A minibinder at the strand edges of a galectin

The target is a galectin, a member of a family of sugar-binding proteins, from a placental mammal (Boreoeutheria). Its sequence, which may represent a single domain, is: MACNLVASNLNLKPGECLRVRGEIAPDAKSFALNLGKDDNNMCLHFNPRFNIHGDINTIVCNSKDGGAWGAEQRETAFPFQPGSVAEVCISFDQADLTIKLPDGYLFKFPNRLNLEAINYLTAEGDFKIKCVAFD

The site comprises a strand near each end of the target chain, together with neighbouring residues. The binder has 92 residues and starts as: DPDKGLTLRVIAENDPLNPFLVIRITVTLPSGKTFEIEIEIGKTLITDKVRTIIHKNDGLGNPIIIKVQRTKDGKIRVEVQVGDKRFVEELN

Binder strand 3 pairs through backbone hydrogen bonds with the target from Lys130 to Phe134, and binder strand 4 does the same from Asn4 to Ser8. All structures and binding outcomes here are computed predictions, not laboratory measurements. Each round makes one or two swaps in the current lead, the best design so far.

Round 1 makes E89Q in binder strand 7, where the glutamate has no lasting contact with the target. According to the structural model, the swap leaves binding unaffected. The glutamine is equally uninvolved, which probably explains why removing the charge matters little. The starting design remains the current lead.

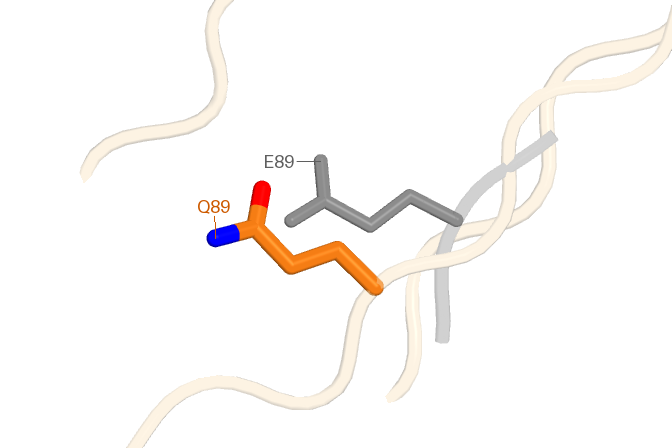
E89Q, with the old side chain gray and the new one orange; target residues, blue in these close-ups, are too distant to appear. Throughout, dashed lines are the polar contacts of just the one model drawn; the description keeps to bonds found in a majority of the models.

Round 2 makes R51Y in strand 4, where the arginine hydrogen-bonds to the backbone of target Leu10. Of the two designs, the better predicted binder is the variant. The tyrosine retains that bond and also rests against Leu10, while binder Ile53 gains contact with target Leu5. A ring that adds packing without sacrificing the polar contact may account for the gain, at least in this setting. R51Y is carried forward.

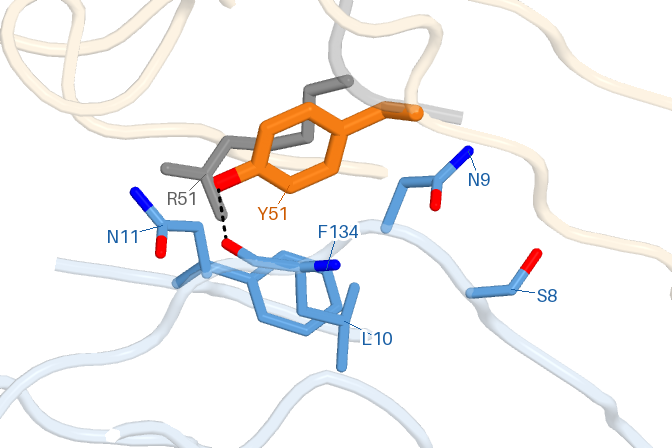
R51Y beside target Ser8, Asn9, Leu10, Asn11 and Phe134.

Round 3 modifies a binder loop through L45Y, replacing a leucine that lies against target Glu16, Phe134 and Asp135. Predicted affinity falls. The tyrosine still touches both acidic residues and hydrogen-bonds to Glu16, and binder Tyr51 reaches target Asn9, but position 45 no longer meets Phe134. The new polar bond is probably a poor exchange for covering that hydrophobic ring. The binder keeps Leu45.

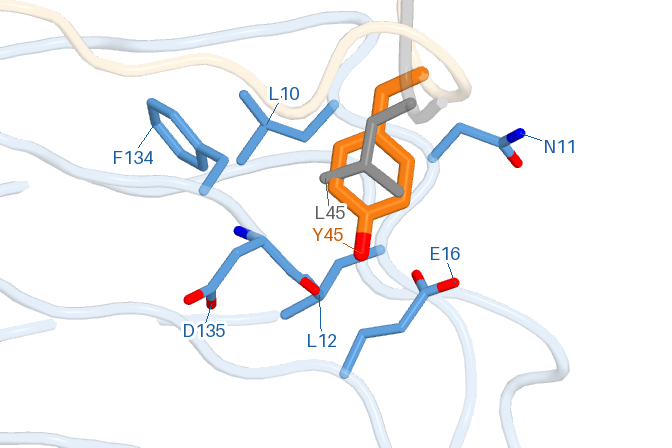
L45Y among target residues including Glu16, Phe134 and Asp135.

Round 4 combines E40S and D58L. Binder Glu40, in strand 3, forms a salt bridge with target Arg19, touches Cys131 and Ala133, and pairs with the backbone of Val132 and Phe134. Binder Asp58, in a loop, has no stable partner. When both swaps are introduced, modelled binding is essentially unchanged. The serine preserves the backbone pairing and the Ala133 contact, the leucine grazes target Lys128, and contacts appear elsewhere with target Cys3, Asn4 and Val132. The salt bridge seems dispensable, although these gains could mask its loss. Neither swap is kept.

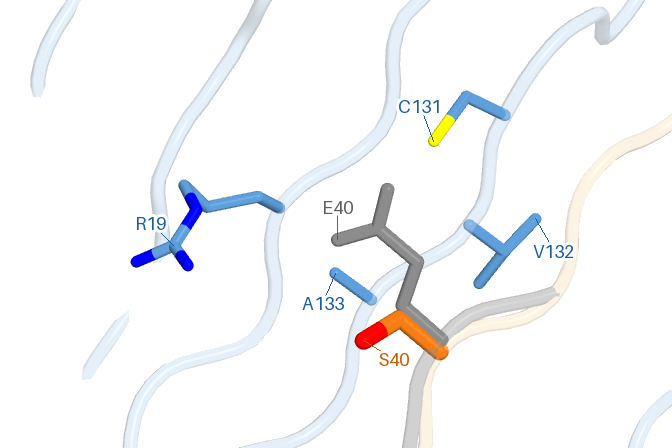
E40S with target Arg19, Cys131, Val132 and Ala133.

Round 5 makes I41L in strand 3, where the isoleucine only brushes target Phe134. Introduced into the current lead, the swap produces a predicted loss in binding. The leucine sits more fully against Phe134, and other contacts form, including a salt bridge from binder Glu38 to target Arg21. However, binder Leu45 parts from target Asp135, and binder His55 from target Leu5. Isoleucine, branched next to the backbone, generally suits strands better, so leucine may disturb the wider fit. The swap is dropped.

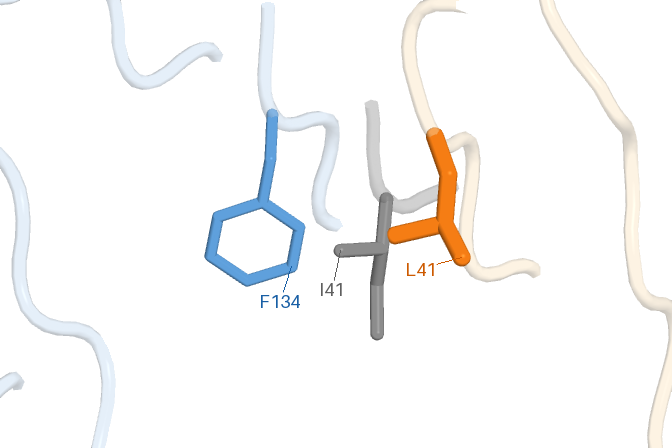
I41L next to target Phe134.

Round 6 makes D58E, at the loop aspartate that lacks a stable partner on the target. The variant is expected to keep the affinity of the current lead. The longer acid finds no partner either, so the added reach apparently offers nothing, and the aspartate stays.

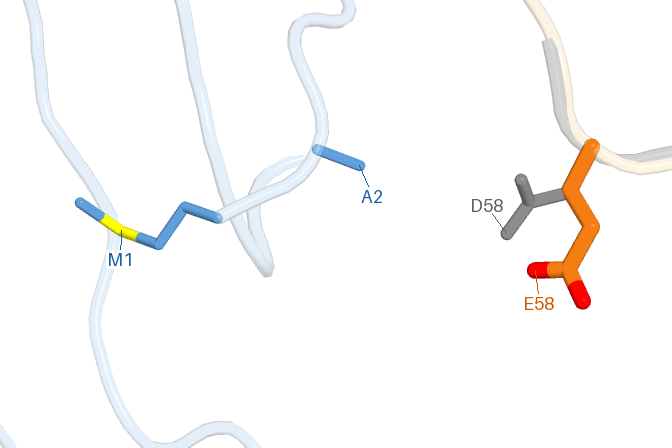
D58E near target Met1 and Ala2.

Round 7 makes H55I in strand 4, where the histidine leans on target Leu5. According to the structural model, the swap increases binding. The isoleucine also meets Leu5, but the binder shifts its position. Target Ser8 now pairs with binder Ile54 instead of Thr52, and target Val6 with binder Lys56, a slide of two residues along the strand. Binder Thr52 takes over from Val50 in bonding to target Asn9, and binder Ile53 leaves target Leu5. A nonpolar, strand-favoring residue plausibly suits Leu5 better, though its effect cannot be separated from that of the new alignment. H55I joins the current lead.

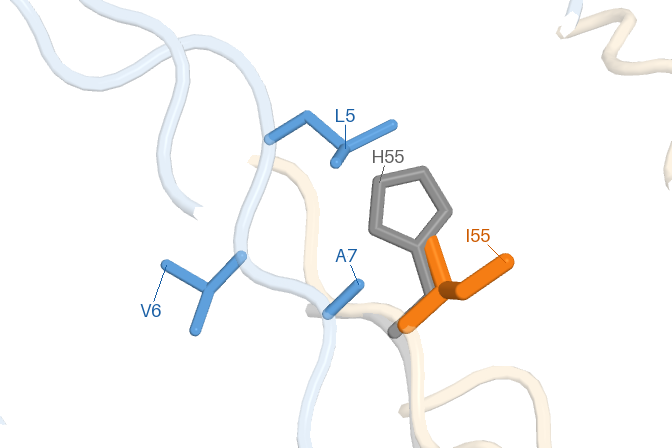
H55I with target Leu5, Val6 and Ala7, the earlier binder superimposed on the new pose.

Round 8 makes L45K, at the loop leucine that contacts target Glu16, Phe134 and Asp135. Between the current lead and the variant, neither is predicted to bind better. The lysine forms a salt bridge with Glu16, bonds to the backbone of target Asn11 and still lies against Phe134 and Asp135, while binder Thr52 loses its bond to target Asn9. Its flexible hydrocarbon stem may cover Phe134 as leucine does and tyrosine does not. The swap is not kept.

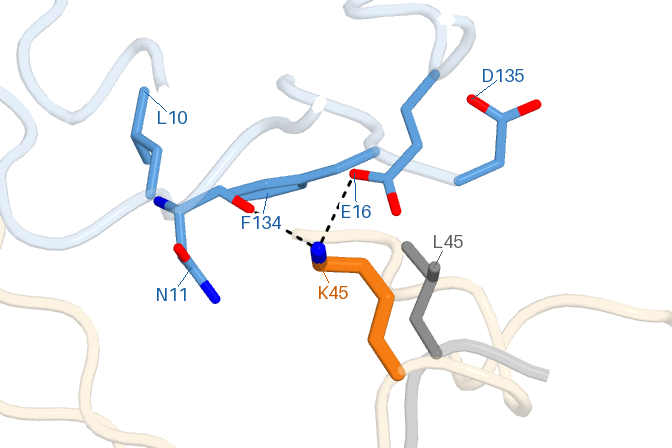
L45K with target Leu10, Asn11, Glu16, Phe134 and Asp135.

Round 9 alters strand 2 through F20Y, where the phenylalanine rests on target Asp135. Computed affinity holds steady. The tyrosine keeps that contact and adds a hydrogen bond to Asp135, and binder Phe35 meets target Leu5. The new bond may merely replace bonds that both groups would make with water. The current lead is unchanged.

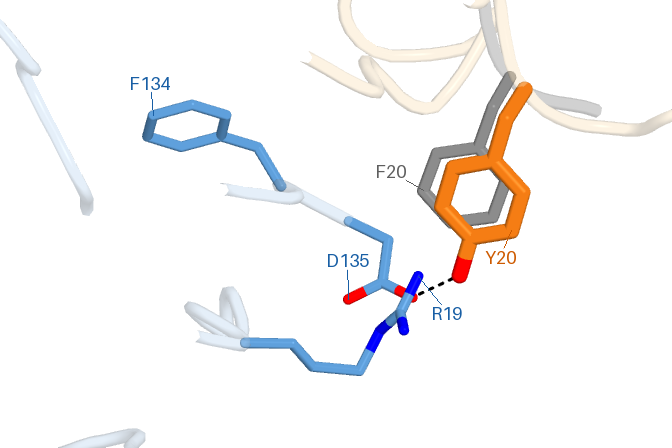
F20Y beside target Arg19, Phe134 and Asp135.

Round 10 makes E13K in strand 1, where the glutamate does not engage the target. When the swap is introduced, predicted binding stays about the same. The lysine also makes no lasting contact, so the reversed charge is probably too remote to matter. It is set aside.

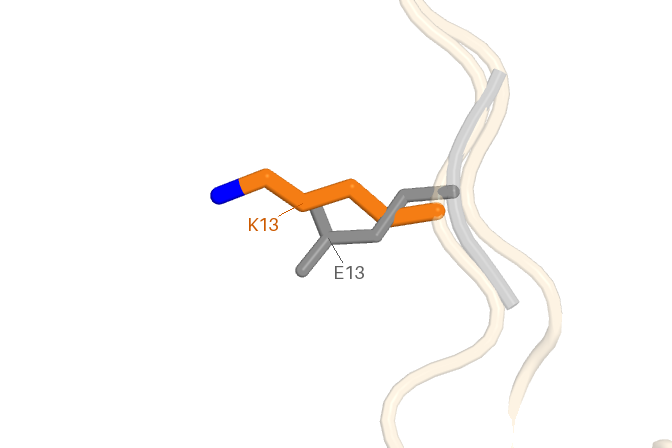
E13K, with no target residue near enough to be drawn.

Round 11 combines E40P and T52P. Binder Glu40 pairs with target Val132 and Phe134, touches Cys131 and Ala133 and bridges to Arg19, while the backbone of binder Thr52 bonds to target Asn9. Together the swaps produce a large loss in predicted binding. The variant cannot be placed reliably on the target, so its contacts are unknown. Proline lacks a backbone amide hydrogen and distorts strands, which makes disrupted pairing the likely cause, though neither swap can be blamed individually. Both are discarded.

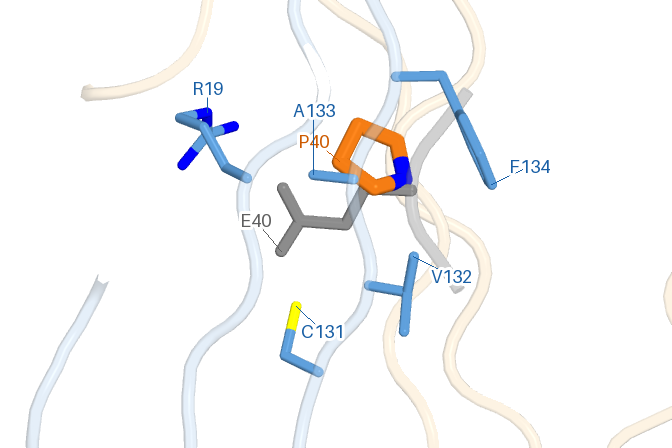
E40P superimposed on the earlier pose, with target Arg19 and Cys131 through Phe134.

Round 12 combines I54K and K56E in strand 4, where the old residues pair with the backbone of target Ser8 and Val6, respectively. The variant is predicted to retain the affinity of the current lead. Both pairings persist, and binder Phe35 touches target Leu5. These positions appear to contribute through the main chain, leaving their side chains free to vary. Neither swap is adopted.

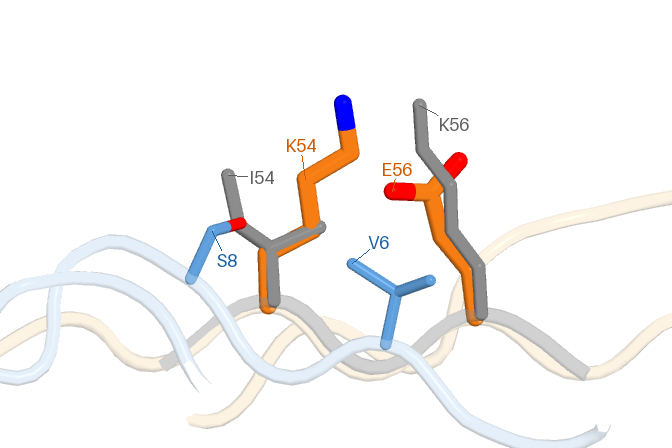
I54K and K56E opposite target Val6 and Ser8.

Round 13 combines G42R and N57M. Binder Gly42, in strand 3, pairs with the backbone of target Phe134, and binder Asn57, in strand 4, hydrogen-bonds to that of target Asn4. According to the structural model, the swaps increase binding. The arginine maintains the pairing, lies along target Asp135 and forms a salt bridge with it, while the methionine settles against target Leu5. Binder Ile37 also gains contact with target Ile129 and Lys130, and binder Ile39 with target Phe134. The charge pair, the nonpolar packing or both could be responsible. Both swaps are carried forward.

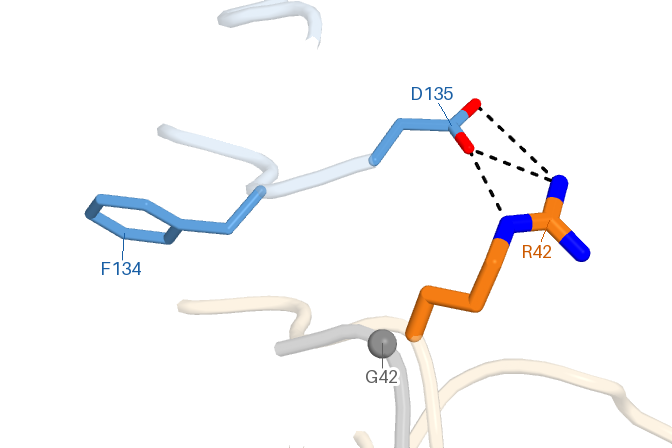
G42R with target Phe134 and Asp135.

Round 14 makes I54H, where the isoleucine shares backbone hydrogen bonding with target Ser8. Of the two designs, neither emerges as the better predicted binder. The histidine pairs in the same way, as lysine does, again suggesting that this side chain matters little. The isoleucine stays.

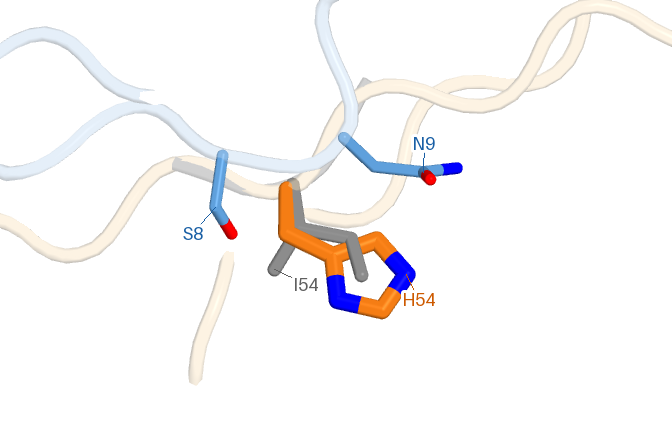
I54H near target Ser8 and Asn9.

Round 15 modifies strand 3 through E36R, replacing a glutamate that forms a salt bridge with target Lys130. Modelled affinity holds steady. The arginine gives up the bridge and only skims target Ile129. That ion pair probably contributes little, as is common where water competes for the charges. The swap is not retained.

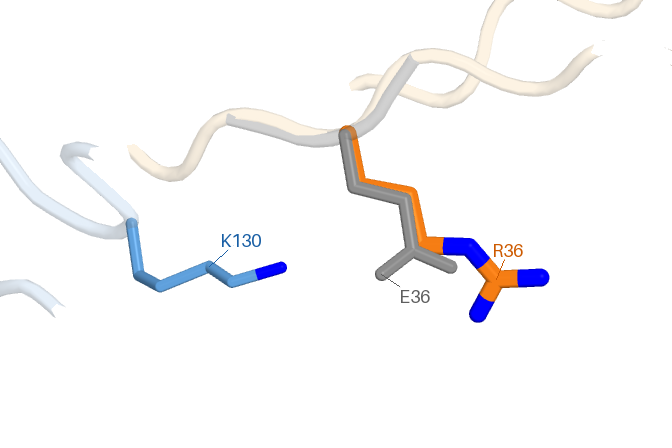
E36R beside target Lys130.

Round 16 combines I46L and Y51D. Binder Ile46, in a loop, has no persistent target contact, whereas binder Tyr51 bonds to the backbone of target Leu10 and lies against Leu10 and Phe134. With both swaps introduced, predicted binding is essentially unchanged. Neither new residue holds a contact with the target, and binder Ile39 leaves target Phe134. The contacts do not explain why these losses cost so little. The current lead stands.

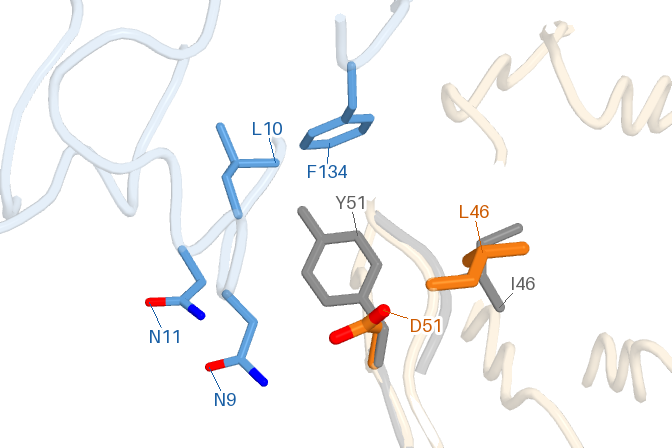
Y51D and I46L with target Asn9, Leu10, Asn11 and Phe134.

Round 17 makes Y51R, returning the tyrosine that touches target Leu10 and Phe134 to the starting residue. The swap produces no net change in computed binding. The arginine keeps the bond to the Leu10 backbone but lacks the ring's packing, and binder Ile39 again leaves target Phe134. Tyrosine's advantage in round 2 thus seems to depend on context, perhaps fading once strand 4 has shifted and other contacts have formed. The tyrosine remains.

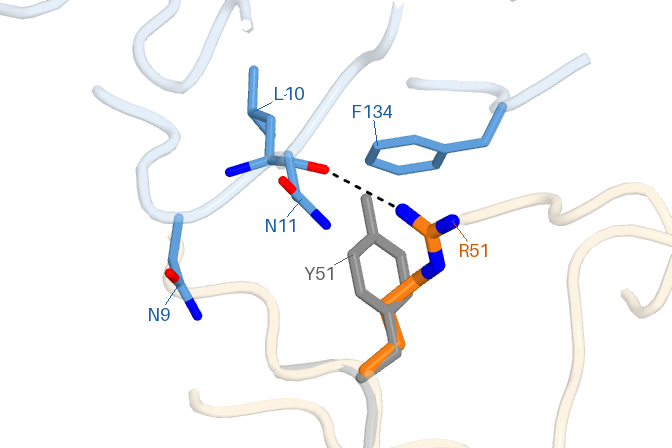
Y51R with target Asn9, Leu10, Asn11 and Phe134.

Round 18 makes M57Y, where the methionine rests against target Leu5. The variant is expected to match the affinity of the current lead. The tyrosine also covers Leu5, although binder Ile37 loses touch with target Ile129 and Lys130, and binder Ile55 with target Ala7. Either side chain seems able to supply a nonpolar surface here. The methionine is kept.

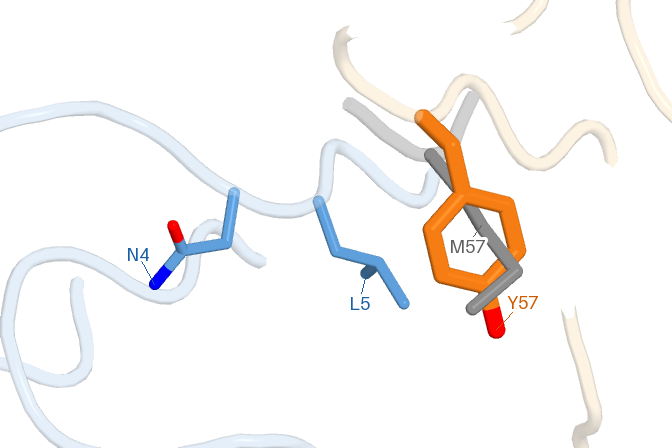
M57Y next to target Asn4 and Leu5.

Round 19 combines E38I and K56W. Binder Glu38 pairs with the backbone of target Lys130 and Val132 and touches Cys131, while binder Lys56 pairs with target Val6. According to the structural model, the swaps leave binding unaffected. All these contacts survive the very different side chains, probably because they depend mostly on the main chain. Neither swap is carried forward.

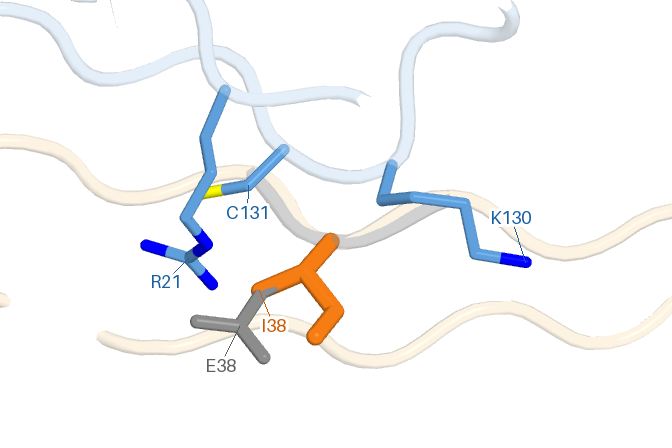
E38I with target Arg21, Lys130 and Cys131.

The best design overall is the one from round 13, which carries G42R, R51Y, H55I and N57M. Its interface is modelled with confidence, and it is predicted to bind far better than the start. Its sequence is: DPDKGLTLRVIAENDPLNPFLVIRITVTLPSGKTFEIEIEIRKTLITDKVYTIIIKMDGLGNPIIIKVQRTKDGKIRVEVQVGDKRFVEELN

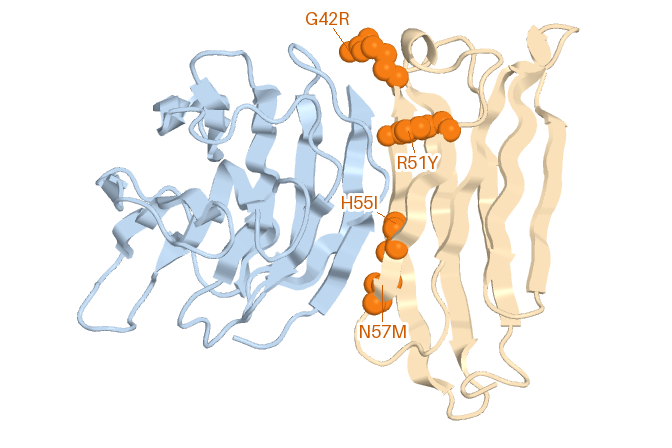
The whole final complex, with the target pale blue, the binder pale orange and the side chains that differ from the start as orange spheres.

The predictions favor a binder that pairs its backbone with both target strands. Binder positions 38, 40 and 42 bond to target Lys130, Val132 and Phe134, while binder positions 54, 56 and 58 bond to target Ser8, Val6 and Asn4. Positions 38, 40, 54 and 56 accept varied side chains so long as that pairing survives.

Around this framework, the favored binder side chains are isoleucine at 55 against target Leu5, isoleucine at 41, and leucine or lysine at 45 to cover target Phe134. Arginine at 42, facing target Asp135, is favored jointly with methionine at 57, where tyrosine serves about equally well. Tyrosine at 51 helps in the starting design but is replaceable in the best one. The predictions argue against prolines in the pairing strands, tested only together at 40 and 52, and against leucine at 41 or tyrosine at 45. They also give little reason to alter distant charges, or to assume that an extra hydrogen bond or salt bridge will strengthen binding by itself.